# Mutating a nanobody against a DUF86 protein

An aspartate on one of the target's helices sat in the middle of this site, hydrogen-bonded to the backbone of the starting nanobody's CDR3 loop. The target was a DUF86-containing protein from a mine drainage metagenome, possibly just one domain of it.

Target sequence: MTTESERDARRIDDMLDVLRDLREHLRIGWEAFSRDRDTQKIVAYDLMILGEAAGKLSKRTQKANPSIPWDDIVEYRNDLIHEYQRIDLEGTWDFVTQKLPALERRLRRARVAPTRPD

Starting nanobody: QVQLVESGGGPVEAGGSLRLSCAASGRTSSIRAMAWFRQAPGKEREFLSVLNWRYDRTSIADSVKGRFTMSRDPAKITVYLQMNGLKPEDTAVYYCAASSDIFVLKNPFPEYYDDWGQGTQVTVSS

In silico complex, binder last:
């Protein structure tokens, strides 16, 4: 039987995998990204997976890591479901190139400091 | 870089109202959200409200819900904080902040905001 802590660790690992995938897809540069609809679709899908994993995380783990904007990451997924064709290309580029390292560090800290079991 | 200028603060009697404004200039195309915070002497900055630019959504802190309302000017990069039913405990310096982070929809944490104004003083007398 999988514990809540083990499930949360798996969900954090999924989020970290998504962040690595996002970096890889944007290595083609801004000019290529802004013109490549297939890459834009993959990136939108990755952002939706990020939100899904965040939403499945236990409230205990979310509260233990309050500097991560869990609700906002989940809500961004919900908005993308209805507005995929209008993805914020510049904002996504800026996130991956400027903000992603900080989120990755916070997630790694959350990963190695699990809450105590009940 | 984004420059933010708050205005509209000042003295007000308890029960009164004020409207704060924050105008953005500079590289405003990078803005994804704008927020209001306040800081009373000796306290940490307190989140009040955020407006997300892409979704035209506001979120407001429970402590001021029902009394404070955030809005924006659709023609300019300007946000407002309408403050009603002011109390002496609302006395603080009020700050405007801006973020380029796509994950700032309800985010209350100051470290997610890249640019800050100098603040405007609100003083509520009893």
């Amino acid at each position: 039987m999988t514990t809540e802590s083990e499930r949360d660790a798996r969900r954090i690992d999924d989020m970290l995998d998504v962040l690595r995938d996002l970096r890889e897809h944007l290595r083609i540069g801004w000019e290529a990204f802004s013109r490549d609809r297939d890459t834009q679709k993959i990136v939108a899908y990755d952002l939706m997976i990020l939100g899904e994993a965040a939403g499945k995380l236990s409230k205990r783990t979310q509260k233990a890591n309050p500097s991560i904007p869990w609700d906002d990451i989940v809500e961004y997924r919900n908005d993308l479901i209805h507005e995929y064709q209008r993805i914020d290309l510049e904002g996504t580029w800026d996130f991956v190139t400027q903000k992603l390292p900080a989120l990755e560090r916070r997630l790694r800290r959350a990963r190695v400091a699990p809450t105590r079991p009940d | 870089q984004v420059q933010l200028v708050e205005s509209g603060g000042g003295p007000v009697e308890a029960g009164g109202s004020l409207r704060l404004s924050c105008a953005a200039s500079g590289r405003t195309s990078s803005i994804r959200a704008m927020a209001w915070f306040r800081q009373a002497p000796g306290k940490e900055r307190e989140f009040l409200s955020v407006l997300n630019w892409r979704y035209d959504r506001t979120s407001i802190a429970d402590s001021v819900k029902g009394r404070f309302t955030m809005s924006r000017d659709p023609a300019k990069i300007t946000v407002y904080l309408q403050m009603n039913g002011l109390k002496p405990e609302d006395t603080a310096v009020y700050y405007c902040a801006a973020s380029s982070d796509i994950f700032v929809l309800k985010n209350p944490f100051p470290e997610y905001y890249d640019d800050w104004g100098q603040g405007t003083q609100v003083t509520v007398s009893s």

All structures and binding effects here were computed, and it would take experiments to confirm them. Numbering runs sequentially along each chain rather than following an antibody scheme. Each mutant was built on, and compared with, the best design so far, called the incumbent.

## 1. p.Leu105Met

Predicted binding was weaker with p.Leu105Met. In CDR3, Leu105 had rested against the target's Asp72 and Glu75, with its backbone hydrogen-bonded to Asp72. The mutant could not be placed reliably, so its contacts were unknown. Methionine's longer, more flexible side chain may have been harder to settle here.

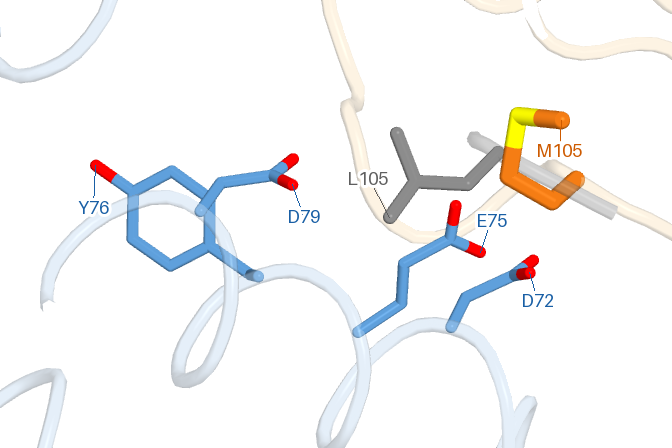
The p.Leu105Met site, with the old side chain in gray, the new one in orange and target Asp72, Glu75, Tyr76 and Asp79 in blue. Here and below, any dashes link polar atoms that lie close in one sampled model; the text follows the consensus of the predictions, so the two can differ.

## 2. p.Asn107Phe

The CDR3 mutation p.Asn107Phe made predicted binding much weaker. Asn107 had made a backbone hydrogen bond to the target's Asp72, and no dependable pose emerged for the mutant. Phenylalanine has the same backbone groups, so its bulk perhaps disturbed the loop shape that held this position against the target.

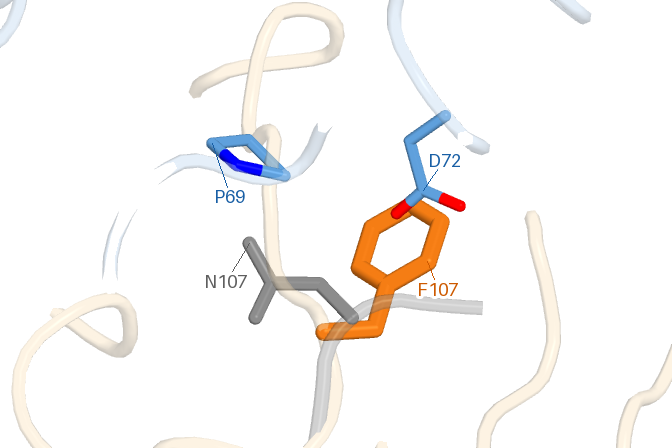
The p.Asn107Phe mutant laid onto the earlier design's pose, near target Pro69 and Asp72.

## 3. p.Lys106Asn

With p.Lys106Asn, also in CDR3, predicted binding came out weaker. Lys106 had formed a salt bridge with the target's Glu75 and a backbone hydrogen bond to Asp72. The mutant's placement was uncertain, but a short, neutral asparagine cannot form a salt bridge, which plausibly mattered on this acidic helix.

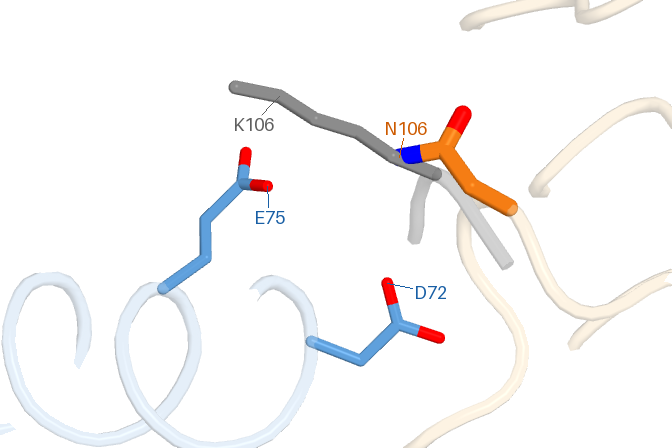
Close-up of p.Lys106Asn with target Asp72 and Glu75.

## 4. p.Tyr55Glu

Weaker binding was predicted for p.Tyr55Glu in CDR2. The tyrosine had lain against the target's Tyr76 and Asp79, while the mutant gave no trustworthy pose. Glutamate probably offered less nonpolar surface and brought a negative charge close to the target's own carboxylates.

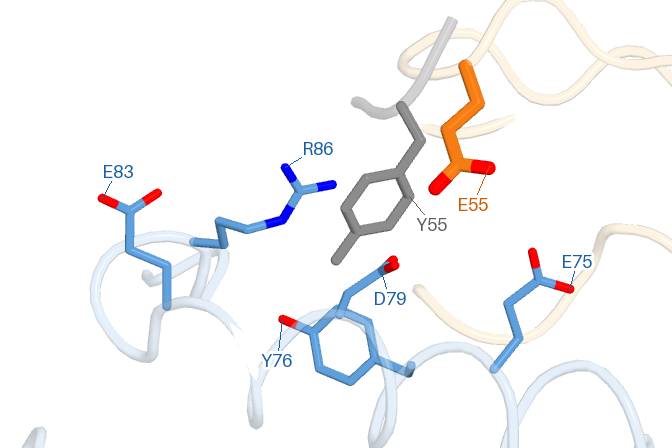
Position 55 in p.Tyr55Glu, beside target Glu75, Tyr76, Asp79, Glu83 and Arg86.

## 5. p.Phe103Val

Predicted binding became far weaker with p.Phe103Val. This CDR3 phenylalanine had nestled among the target's Leu50, Ile73, Tyr76 and Phe95, a hydrophobic pocket well suited to an aromatic ring. The mutant's position on the target was unresolved. Valine is also hydrophobic, but it was probably too short to fill the space.

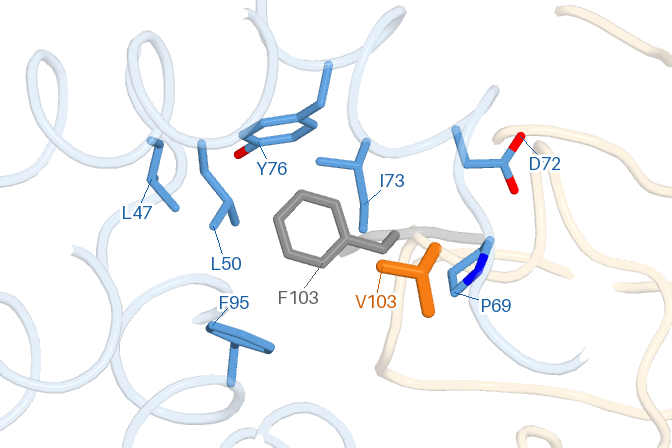
The p.Phe103Val mutant superimposed on the earlier design's pose, among target Leu47, Leu50, Pro69, Asp72, Ile73, Tyr76 and Phe95.

## 6. p.Tyr112Trp

For p.Tyr112Trp, the prediction was much weaker binding. Tyr112, in CDR3, had packed against the target's Ser67, Pro69 and Arg106, and hydrogen-bonded to Arg106 and the Ser67 backbone. No reliable complex was obtained with tryptophan, whose larger ring and lack of a hydroxyl likely prevented the same fit.

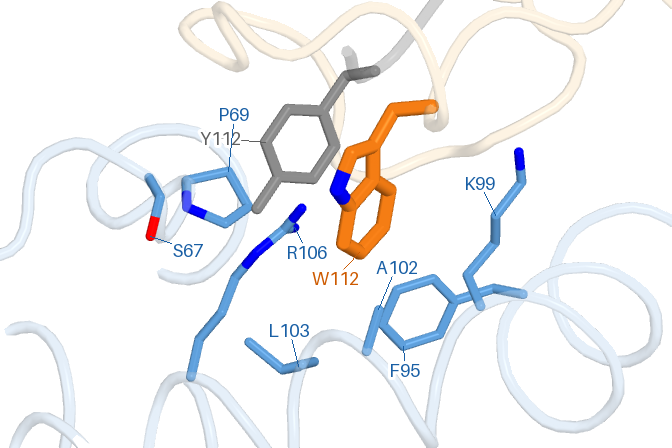
Close-up of p.Tyr112Trp with target Ser67, Pro69, Phe95, Lys99, Ala102, Leu103 and Arg106.

## 7. p.Ser100Thr

The mutation p.Ser100Thr gave stronger predicted binding and became the incumbent. Both serine and threonine only grazed the target's Lys99, and elsewhere the nanobody's Leu105 stopped packing against Asp72. These contacts did not explain the gain. Threonine keeps the hydroxyl and adds a branch, which may have steadied this part of CDR3.

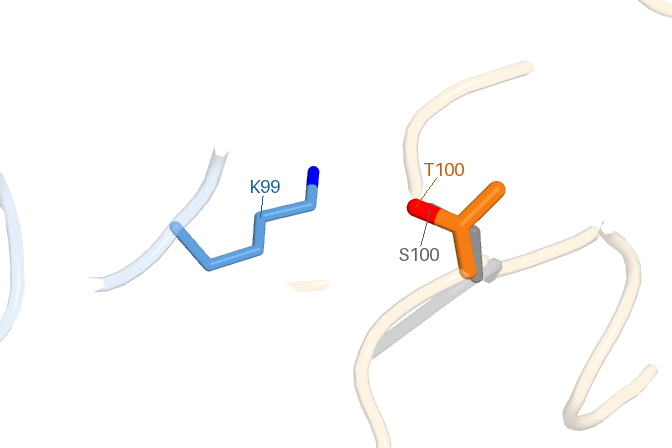
The p.Ser100Thr site next to target Lys99.

## 8. p.Leu105Pro

Predicted binding was far stronger with p.Leu105Pro, which was carried forward alongside Thr100. Leucine had touched the target's Glu75 and made a backbone hydrogen bond to Asp72. Proline, which has no backbone NH to donate, instead lay against the target's Ser67 and Pro69.

The rest of the interface shifted too. The nanobody's Asn52 gained a hydrogen bond to target Asp72, and its Tyr55 settled against Glu75. Its Arg54 stopped packing on Asp88 and took over the salt bridge to Asp79 from Arg57, while its Phe103 lost touch with Leu50. Proline's rigid ring may have fixed CDR3 in a better-fitting shape, something flexible methionine could not do.

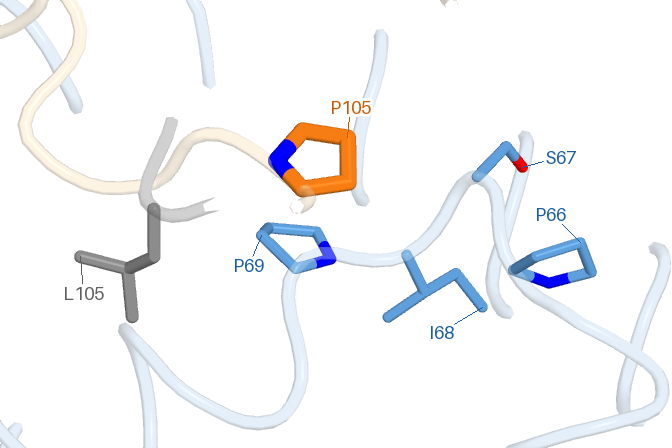
Close-up of p.Leu105Pro, with the old binder laid onto the new pose, beside target Pro66, Ser67, Ile68 and Pro69.

## 9. p.Asn107Tyr

The mutation p.Asn107Tyr left predicted binding essentially unchanged and was not kept. Asn107 no longer had any persistent contact with the target, and tyrosine made none either. That may be why an aromatic ring was tolerated now, whereas phenylalanine had been costly when this position still bonded to target Asp72.

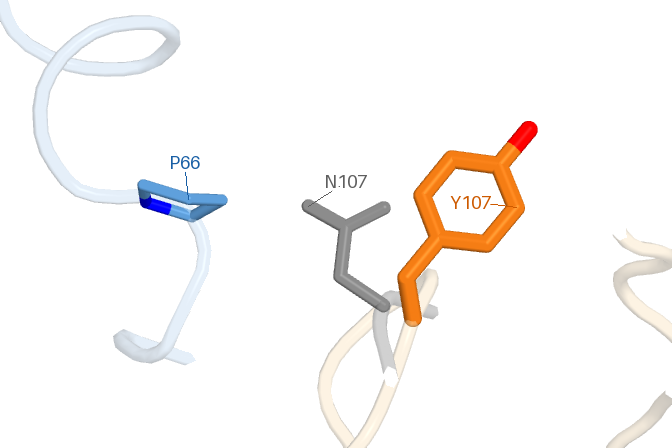
Position 107 in p.Asn107Tyr, shown with target Pro66.

## 10. p.Glu111Asp

Predicted binding held about level with p.Glu111Asp, so the incumbent kept its glutamate. Either acid at this CDR3 position formed a salt bridge with the target's Arg106. The long, flexible arginine could presumably accommodate the shorter partner.

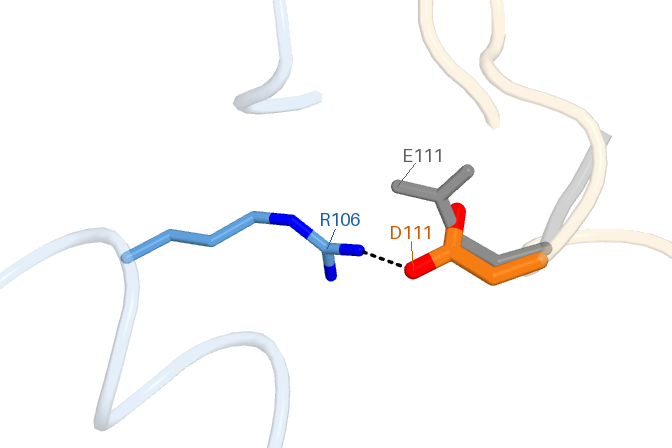
Close-up of p.Glu111Asp with target Arg106.

## 11. p.Asn107Gly

Stronger binding was predicted for p.Asn107Gly, and it joined Thr100 and Pro105 in the incumbent. Neither asparagine nor glycine touched the target consistently, so direct contacts offered no explanation. Glycine can adopt backbone angles that are unfavorable for other residues, and may have eased strain in the proline-containing loop.

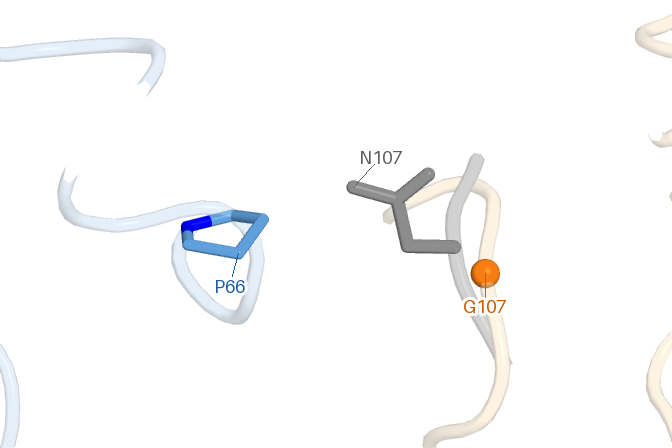
The p.Asn107Gly site, shown with target Pro66.

## 12. p.Phe109Leu

With p.Phe109Leu in CDR3, predicted binding was weaker. Phenylalanine had covered Pro66 and Ser67 in a target loop, but leucine reached only Ser67. A new salt bridge between the nanobody's Lys106 and target Asp71 did not make up the difference. Aromatic rings stack well against proline, and that was probably what leucine gave up.

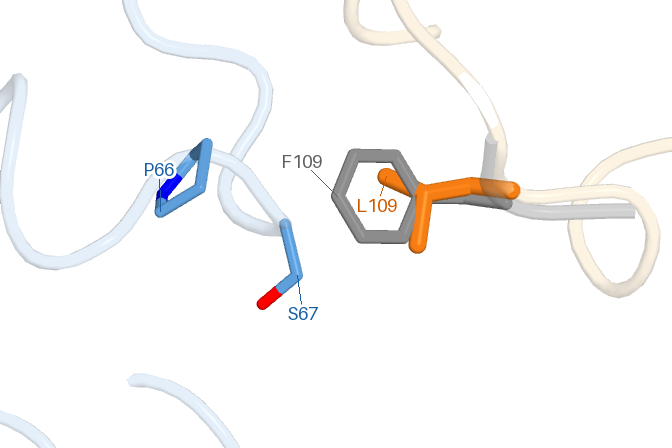
Close-up of p.Phe109Leu with target Pro66 and Ser67.

## 13. p.Tyr55Leu

There was little change in predicted binding with p.Tyr55Leu, and the incumbent stayed. Tyrosine had packed against the target's Glu75 and Asp79. Leucine did so too, and also touched Asp72 and Tyr76 without any net benefit. Together with the earlier glutamate result, this suggested that an uncharged packing surface mattered more here than aromaticity.

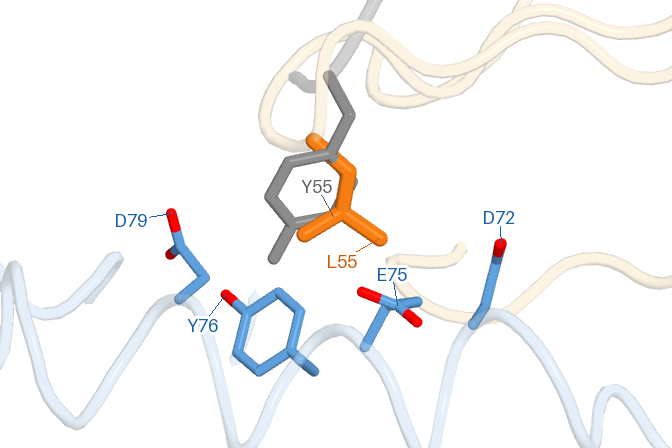
Position 55 in p.Tyr55Leu, beside target Asp72, Glu75, Tyr76 and Asp79.

## 14. p.Phe109Asn

The mutation p.Phe109Asn made predicted binding far weaker. Packing against the target's Pro66 and Ser67 gave way to a hydrogen bond with the Pro66 backbone. Within CDR3, Phe103 regained target Leu50, the Lys106 backbone bonded to Asp72, and Tyr112 bonded to the Pro66 backbone.

CDR2, however, lost the hydrogen bond from Asn52 to target Asp72, along with the salt bridges from Arg54 to Asp79 and from Arg57 to Asp72. The ring at 109 seemed to have helped hold the whole nanobody in position.

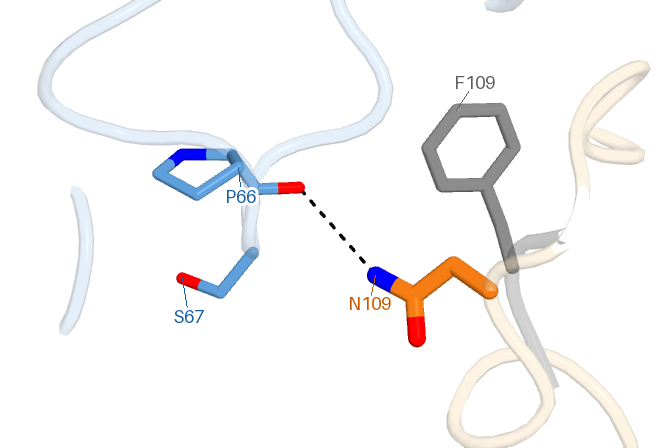
Close-up of p.Phe109Asn, with the old binder placed on the new pose, near target Pro66 and Ser67.

## 15. p.Phe109Arg

Much weaker binding was predicted for p.Phe109Arg. Arginine only brushed the target's Pro66 and lost phenylalanine's contact with Ser67. The nanobody's Arg54 returned to target Asp88, Arg57 resumed the salt bridge with Asp79, and Ile102 reached Leu47. Meanwhile its Asn52, Arg54 and Tyr55 let go of Asp72, Asp79 and Glu75, respectively. A flexible, charged side chain was apparently a poor substitute for a flat, nonpolar ring.

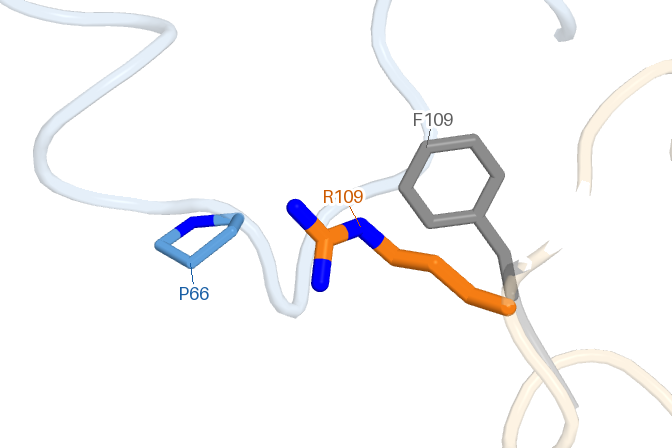
Close-up of p.Phe109Arg, with the old binder placed on the new pose, near target Pro66.

## What this target wants

The best design was p.Ser100Thr/p.Leu105Pro/p.Asn107Gly, with a confidently modelled interface and far stronger predicted binding than the start.

Final nanobody: QVQLVESGGGPVEAGGSLRLSCAASGRTSSIRAMAWFRQAPGKEREFLSVLNWRYDRTSIADSVKGRFTMSRDPAKITVYLQMNGLKPEDTAVYYCAASTDIFVPKGPFPEYYDDWGQGTQVTVSS

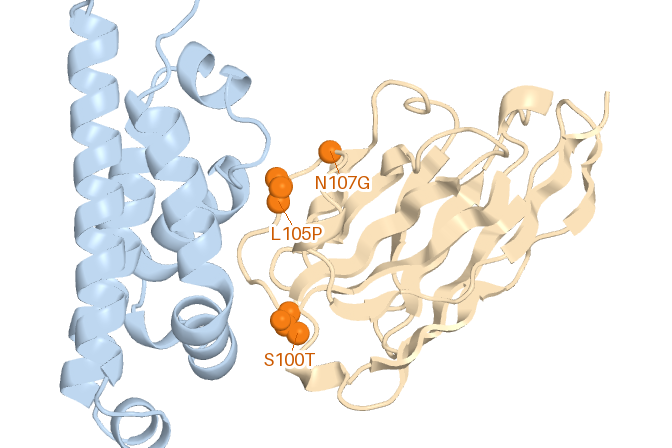
The final complex, with the target in pale blue, the binder in pale orange and the side chains that differ from the start as orange spheres.

The predictions favored aromatic anchors in CDR3: Phe103 among the target's Ile73, Tyr76 and Phe95, Phe109 over Pro66 and Ser67, and Tyr112 hydrogen-bonded to Arg106 and the Ser67 backbone. They also favored a loop with proline at 105, glycine at 107 and threonine at 100. In the final model, Thr100 hydrogen-bonded to target Asp94 and Lys99, and the Val104 backbone bonded to Asp72.

Around these, charges were complementary. The nanobody's Arg32, Arg54 and Arg57 faced the target's acidic Asp88, Asp79, Asp72 and Glu75, while its Glu111 and Asp114 paired with Arg106 and Lys99. Of these nanobody positions only 111 was varied, and either acid served. Position 55 accepted tyrosine or leucine.

The predictions argued against shrinking Phe103, enlarging Tyr112, putting an acid at 55 or placing a nonaromatic residue, especially a polar one, at 109. In the starting loop, they also disfavored methionine at 105, asparagine at 106 and phenylalanine at 107.